The target was a DUF2421 domain-containing protein from Agaricomycetes.

Target sequence: MDDELSLVPKPMRHYRAVILIIQKILDLMTGLRKIREHMPCKETVASVLKERREFISCICLSLFASEHVFRAQQPLPQFLPSARQALETLTSQIEAKTRRAIDEDVESFKGISLAYSVAECEVMGDMVDTIEELLELCRQLFEMSLEEGPGMPGEGWFSTLGRG

Starting minibinder sequence: NLKKYIKAEKKQAKASKKALKDSGDDSEQNKMMIKANENQIDYLEDLMEEVEELEKSEEDDEEKLMFLWWDFMWQILIFMLIKLKLQ

In silico complex, binder last:
């Protein structure tokens, strides 16, 4: 009941922010799955599968690192592969192949298939933005745990998250 | 390297389950947390089987590998959410 913004302890406010960010990522993932299920031509997907896999693996690594910050009270790795860079590489390839396909009048990159591809790129962009927010929250929470130190009685908020 | 991440996550869930059991806490919240870790371990074992079946395949099914990465990512997020809501 003391969850008002100005009266909420900092760890509780950060816990709420993490919950909201995770819910947003899950919603974005649901959106991506729905776009992929309704794409009229799977050749749009097949043409950049390597780049899509790299993007997904960068996202997964970021999530895995974030979970370990909460669970094991470890700092984020200094050199996480950039999901932003992987996205830029993927979208550059999508744009190049879309331009080529339009020039060659290939059905898989025309009309509704193009609309789904644009929608997918927008959602992937939102996902990277949200992942970057999560990583920043993780950094902030770890820094707060250092300030609490071993002298805190019982529980820090990392300790609470790490029970699971 | 999906197998590496599955193994690391499973190891962590097993350690968490053990710590929760060793705490002696009989609360319903603690029992639910133990069950969440058990469910995570079971899911990751099933996922590892799928990854190993894919490796045995003579076909290079990059789309199926991508769906397996997706399933792993989804489960990580669900597990984090469950743990946060149980706190």

All structures and binding effects described here were estimated by computation, and none was tested by experiment.

## Mutant 1: E9D

The substitution under evaluation was E9D, and the resulting binder was predicted to hold the target about as tightly as its parent, the starting design. Glu9, on the binder's first helix, formed a salt bridge with the target's Arg71 but also sat close to the like-charged Glu67. Aspartate kept both relationships and added a contact with the target's Phe64, while the binder's Lys83 lost its salt bridge to Glu67. Shortening the side chain left the same mix of attraction and repulsion, which probably explains the unchanged result. The parent was kept.

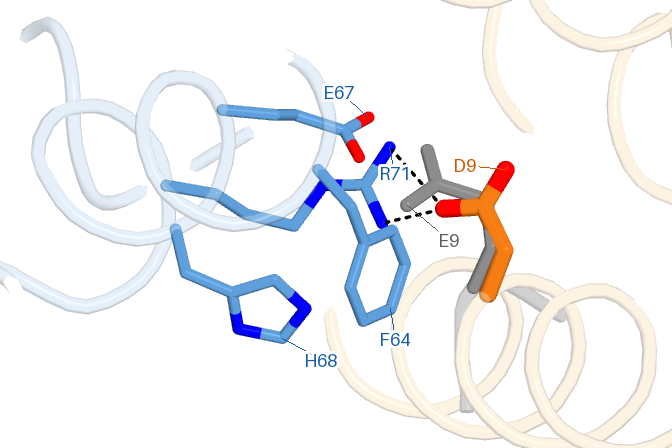
E9D with the old side chain in gray, the new one in orange, and target residues Phe64, Glu67, His68 and Arg71 in blue. In every panel, a dashed line is a polar contact in that particular model; the text follows the consensus of the predictions, so the two can differ.

## Mutant 2: I76M

With I76M included, the binder was expected to underperform the parent. Ile76, on the third helix, lay against the target's Glu67, whereas methionine reached to Leu63 and Phe64. Those looked like good partners for a greasy side chain, but the binder's Glu9 lost its salt bridge to Arg71, and its Met33 and Lys83 came away from the target's terminal Gly164. The longer, more flexible residue may have unsettled the surrounding fit. Ile76 stayed.

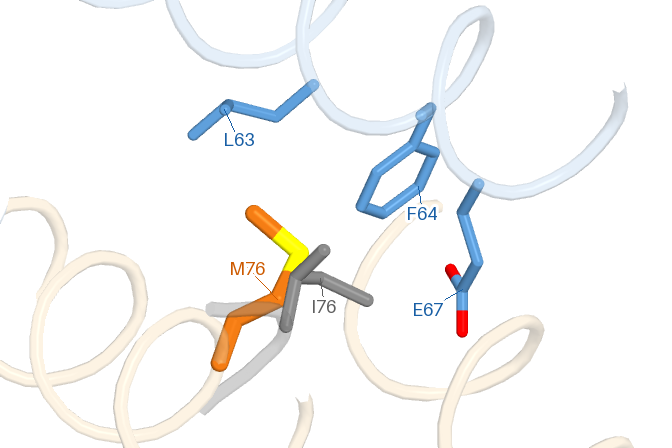
I76M beside target residues Leu63, Phe64 and Glu67.

## Mutant 3: L65Q

The L65Q mutant's predicted engagement with the target faded sharply. Leu65, early in the third helix, had rested against the target's Arg53, whose long aliphatic stem can offer a nonpolar surface. With glutamine there, the complex could not be modeled reliably. A polar amide may have suited that surface poorly, but this contact alone hardly explained so large a loss. The substitution was discarded.

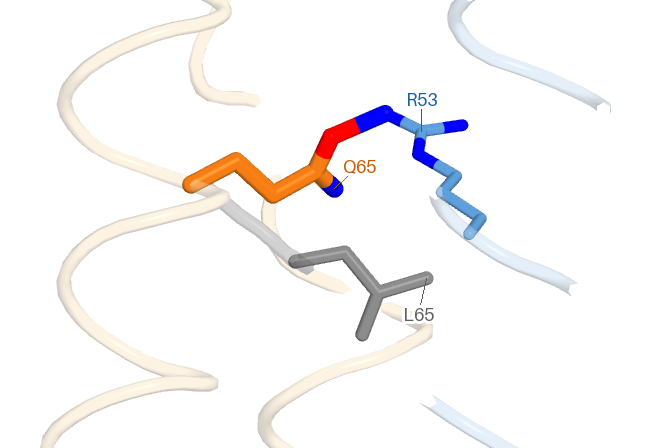
L65Q next to the target's Arg53.

## Mutant 4: Q12D

Next came Q12D, a large regression from the parent in predicted binding. Gln12, on the first helix, lay along the target's Arg71. An aspartate might have been expected to pair with that arginine, yet no dependable binding arrangement emerged. Aspartate is shorter, less comfortable in a helix, and would have added negative charge in the neighborhood of the binder's Glu9. Any of these could have contributed, though there were no mutant contacts to check. Gln12 was retained.

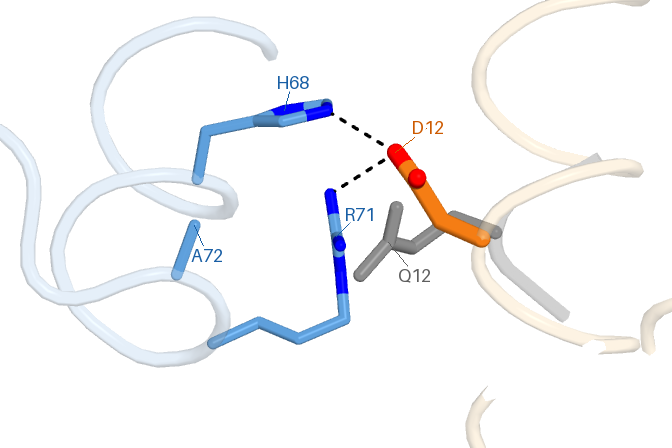
Q12D with target residues His68, Arg71 and Ala72.

## Mutant 5: D60N

Our calculations indicated that D60N was roughly neutral toward complex formation. The binder's Asp60 sat in the loop before the third helix, and neither it nor the asparagine made any lasting contact with the target. The binder's nearby Glu62 picked up the target's Leu49, to no evident benefit. This loop charge seemed to matter little, and the parent was unchanged.

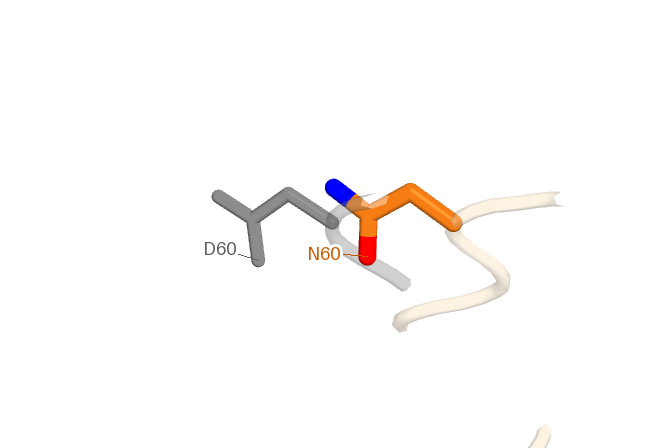
D60N, with no target residue near enough to be shown.

## Mutant 6: Y5M

According to the model, Y5M probably raised affinity for the target. Tyr5, near the start of the first helix, touched the target's Leu61 and Phe64. Methionine kept both and extended to the target's Cys60. A flexible, nonpolar chain plausibly followed this hydrophobic patch better than a rigid ring with a hydroxyl. The binder's Glu62 again gained Leu49, but that had also happened in neutral mutants and was unlikely to be the cause. Y5M was carried forward as the new parent.

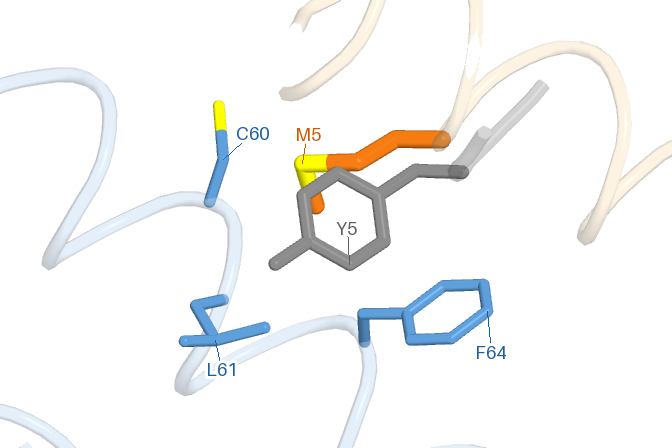
Y5M alongside target residues Cys60, Leu61 and Phe64.

## Mutant 7: L77I

Here the substitution was L77I, and the result was predicted to be a far looser binder than the parent. Leu77, midway along the third helix, nestled among the target's Ile22, Ile25, Leu26 and Leu63. Isoleucine traded Ile22 for Met29, and its neighbors on the binder suffered too: Met73 lost Leu63, Ile78 lost Leu26, and Leu81 lost Ile19. Since the two residues have the same size and similar hydrophobicity, shape was the likely problem, with branching close to the backbone disturbing how the helix sat. Leu77 stayed.

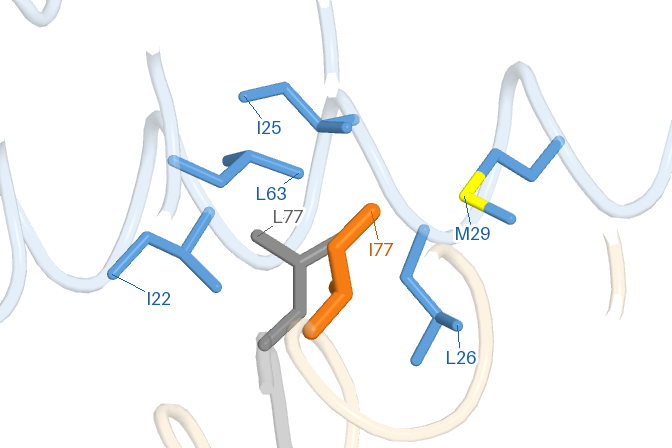
L77I among target residues Ile22, Ile25, Leu26, Met29 and Leu63.

## Mutant 8: L77Q

Carrying L77Q, the binder was expected to fall far short of the parent. The model found no convincing placement for this mutant on the target. In leucine's place, glutamine would have pushed an amide among Ile22, Ile25, Leu26 and Leu63, target side chains that offer it no hydrogen bonds. The pocket thus appeared sensitive to polarity as well as shape, and the parent was kept.

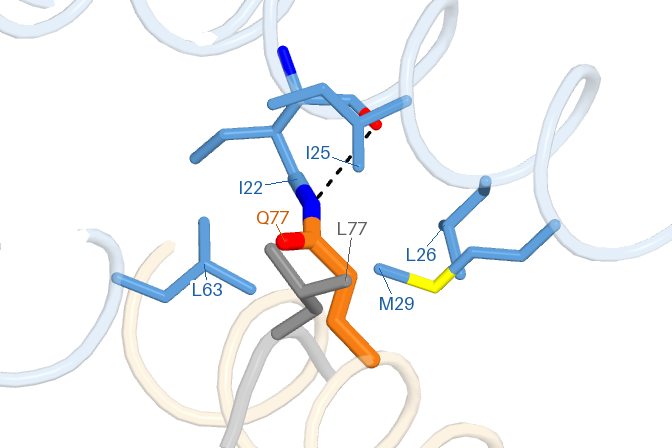
L77Q with target residues Ile22, Ile25, Leu26, Met29 and Leu63.

## Mutant 9: E9Q

The E9Q mutant's engagement with the target likely strengthened in the model. Glutamine gave up Glu9's salt bridge to the target's Arg71, but it also ended the repulsion with Glu67 and settled against Phe64. Elsewhere on the binder, Gln40 gained a hydrogen bond to Arg71, Trp70 reached Met127 and Asp71 paired with Arg33. The binder's Ala8 lost Phe64, and its Lys83 drew away from both Glu67 and the like-charged Arg71.

The comparison with E9D was informative, because aspartate had also touched Phe64 but had kept the charge and brought no gain. The acid at this position probably cost more than its salt bridge returned. E9Q joined Y5M in the parent.

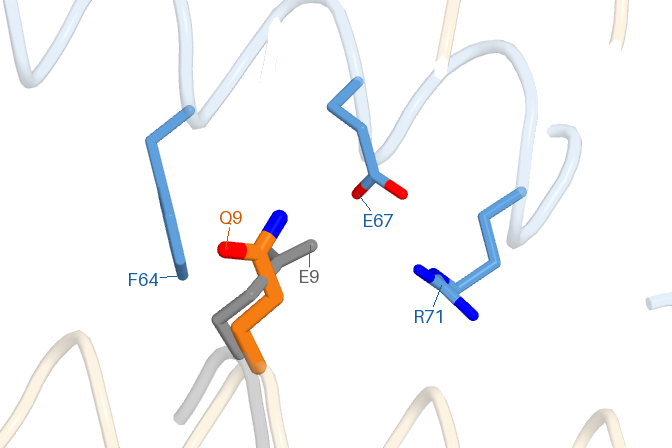
E9Q near target residues Phe64, Glu67 and Arg71.

## Mutant 10: L81V

The next entry, L81V, was a step back from the parent in predicted binding. Leu81, toward the end of the third helix, spanned the target's Ile19, Ile22 and Gln23, whereas valine reached only Ile22. The binder's Ala8 regained Phe64, but that did not compensate. Valine was presumably too short to cover this stretch of target helix, so Leu81 remained.

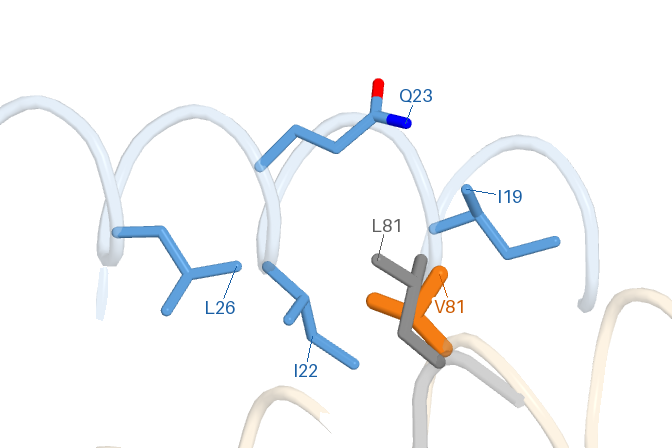
L81V facing target residues Ile19, Ile22, Gln23 and Leu26.

## Mutant 11: M73A

The calculations indicated that M73A favored complex formation. Met73, on the third helix, had pressed into the target's Met29, Ile59, Cys60 and Leu63, while alanine only grazed Met29, Ile56, Cys60 and Leu63. Around it, the binder's Leu65 and Trp69 gained contact with Arg53, and Ala8 with Phe64. The binder's Phe67 and Asp71 let go of Arg33, and its Phe72 lost Phe64.

Removing hydrophobic contact usually costs binding, and these exchanges did not fully explain the gain. One possibility was that methionine crowded the site and that alanine, an excellent helix former, let the helix seat more comfortably. M73A was added to the parent.

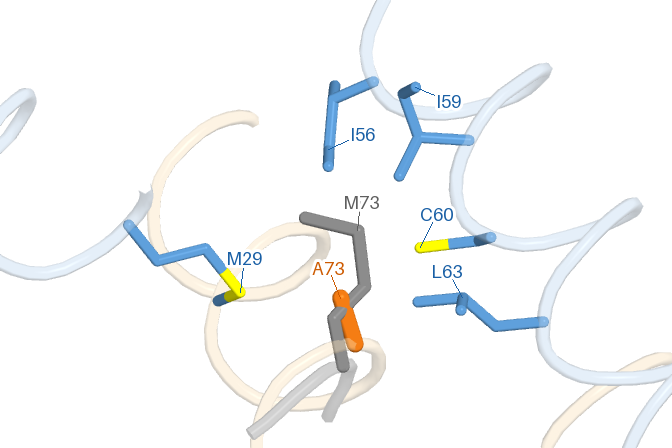
M73A opposite target residues Met29, Ile56, Ile59, Cys60 and Leu63.

## Mutant 12: A13R

By the model's estimate, A13R probably lowered affinity. Ala13, on the first helix, only brushed the target's Arg71. Arginine made a salt bridge with Glu67, and the binder's Ser16 and Lys83 found contacts with the target's tail. However, hydrogen bonds disappeared from the binder's Gln12 to His68, and from its Ser16 and Asn37 to Arg71. A bulky cation beside Arg71 seemed to disrupt a polar network worth more than the new ion pair. Ala13 was kept.

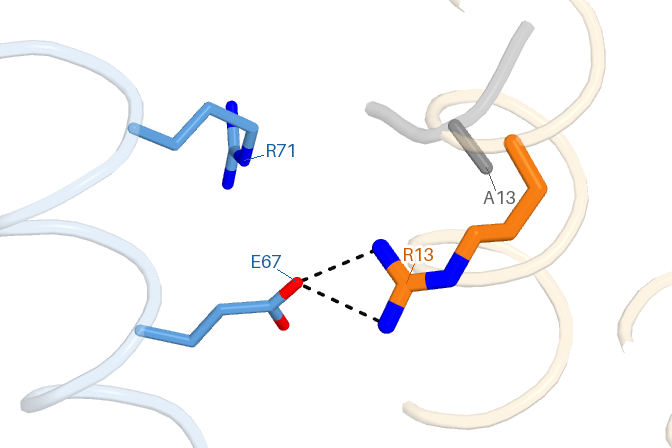
A13R with target residues Glu67 and Arg71.

## Mutant 13: F79S

F79S was evaluated next, and this binder was predicted to be about as tight as the parent. Phe79, on the third helix, lay against the target's Glu67 and Arg71, and serine made no persistent contact. The binder's Gln40 lost its hydrogen bond to Arg71, and Leu65 and Trp69 lost Arg53, while Leu84 and Gln87 gained the target's Phe158. Either these changes offset each other or the ring contributed little against such charged partners. With no advantage to the substitution, Phe79 stayed.

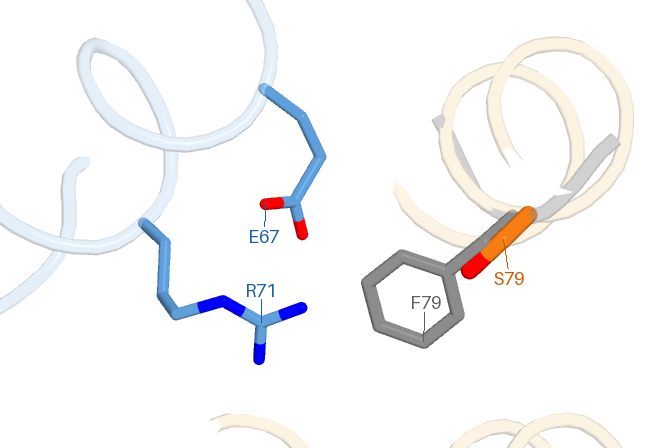
F79S beside target residues Glu67 and Arg71.

## Mutant 14: W70I

With W70I in place, the binder was expected to do much worse than the parent. Trp70, on the third helix, occupied a broad hydrophobic pocket formed by the target's Met29, Leu32, Phe55, Ile56 and Met127. The isoleucine mutant gave no trustworthy model of the complex. Hydrophobicity alone was apparently insufficient, perhaps because a compact, branched side chain could not replace the wide, flat indole. The substitution was dropped.

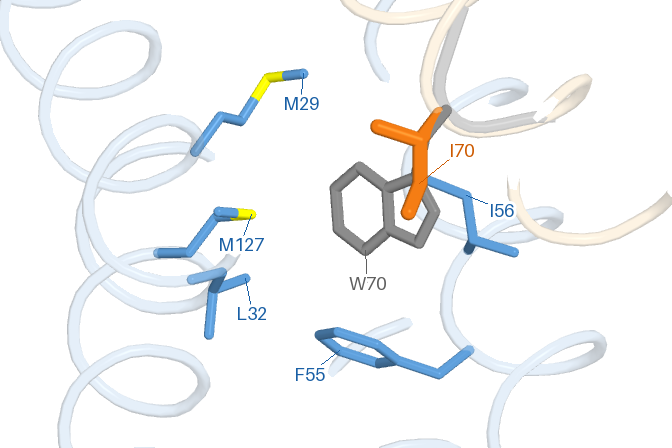
W70I laid onto the parent's pose, with target residues Met29, Leu32, Phe55, Ile56 and Met127.

## Mutant 15: L77R

The L77R mutant's modeled engagement with the target weakened greatly. Leu77 in this parent contacted the target's Ile22, Ile25, Leu26, Met29 and Leu63. The mutant bound in a different orientation, with arginine touching Ile22 and hydrogen-bonding to Gln23. Burying a charge in that nonpolar pocket would be costly, which probably forced the rearrangement. Leucine was retained, having outperformed isoleucine, glutamine and arginine.

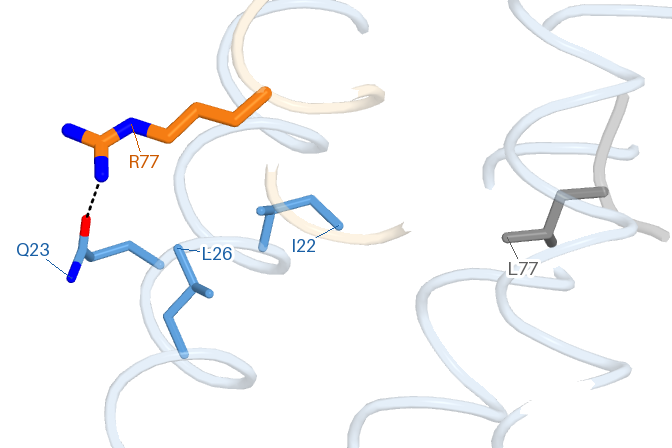
L77R with the parent laid onto the mutant's pose, showing target residues Ile22, Gln23 and Leu26.

## Mutant 16: W70V

Then came W70V, a regression from the parent in predicted binding. The binder shifted its placement, and valine touched the target's Met29 and Cys60, giving up tryptophan's contacts with Leu32, Phe55, Ile56 and Met127. As with isoleucine, the side chain was probably too small to anchor the helix in the pocket. The contacts did not reveal why the even smaller valine fared less badly. Trp70 stayed.

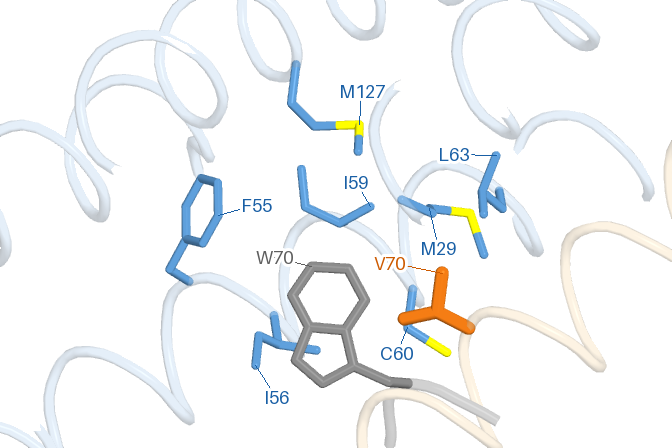
W70V with target residues Met29, Phe55, Ile56, Ile59, Cys60, Leu63 and Met127.

## Mutant 17: W70Y

Our calculations suggested that W70Y made little difference to complex formation. Tyrosine kept the target's Met29, Leu32 and Ile56, though it no longer reached Phe55 or Met127. The binder's Asp71 regained its salt bridge to Arg33, while Trp74 and Leu77 lost Met29. Set against isoleucine and valine, this implied that a large aromatic ring mattered more than the indole itself. The parent was kept.

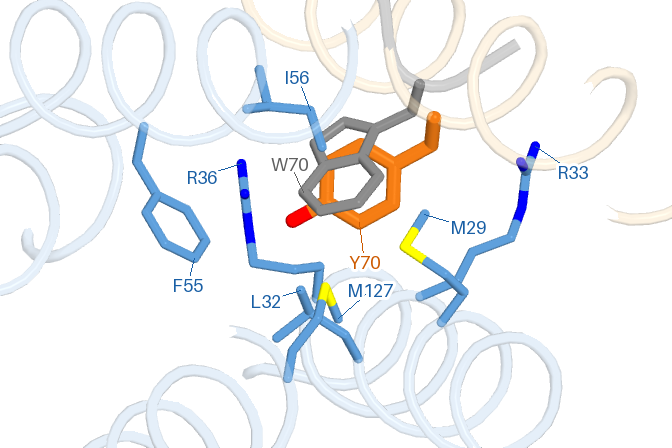
W70Y among target residues Met29, Leu32, Arg33, Arg36, Phe55, Ile56 and Met127.

## The final design and the target's preferences

The best design combined Y5M, E9Q and M73A. It was predicted to bind far better than the starting design, with a confidently modeled interface.

Final sequence: NLKKMIKAQKKQAKASKKALKDSGDDSEQNKMMIKANENQIDYLEDLMEEVEELEKSEEDDEEKLMFLWWDFAWQILIFMLIKLKLQ

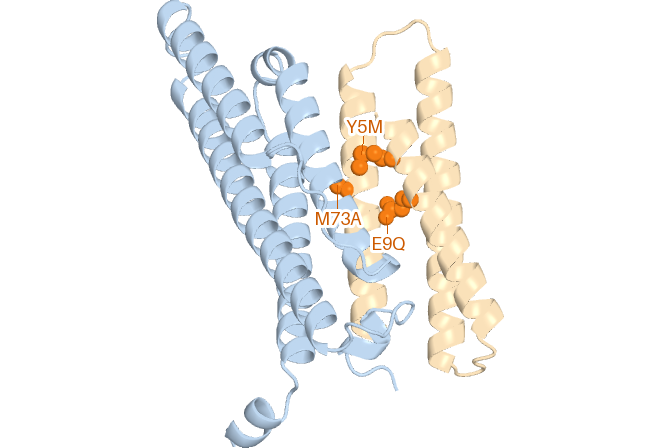
The final complex, with the target in pale blue, the binder in pale orange, and side chains that differ from the start as orange spheres.

The predictions favored a hydrophobic third helix fitted closely to the target. Binder position 70 needed a large aromatic, tryptophan or tyrosine, for the pocket around the target's Met29, Leu32 and Ile56. Position 77 needed leucine among the target's Ile22, Ile25, Leu26 and Leu63. Leucine was also preferred at 65 and 81, and isoleucine at 76. More bulk was not always better, since alanine beat methionine at 73, and the ring at 79 was dispensable.

On the first helix, the models favored methionine at 5 for the target's Cys60, Leu61 and Phe64. Around the target's Glu67, His68 and Arg71 they favored neutral residues: glutamine at 9 and 12 and alanine at 13, with the binder's Ser16, Asn37 and Gln40 hydrogen-bonding to Arg71. The changes to avoid, by these predictions, were charges at 9, 12 or 13, even where a salt bridge was available, polar residues at 65 or 77, and β-branched replacements at 70, 77 or 81.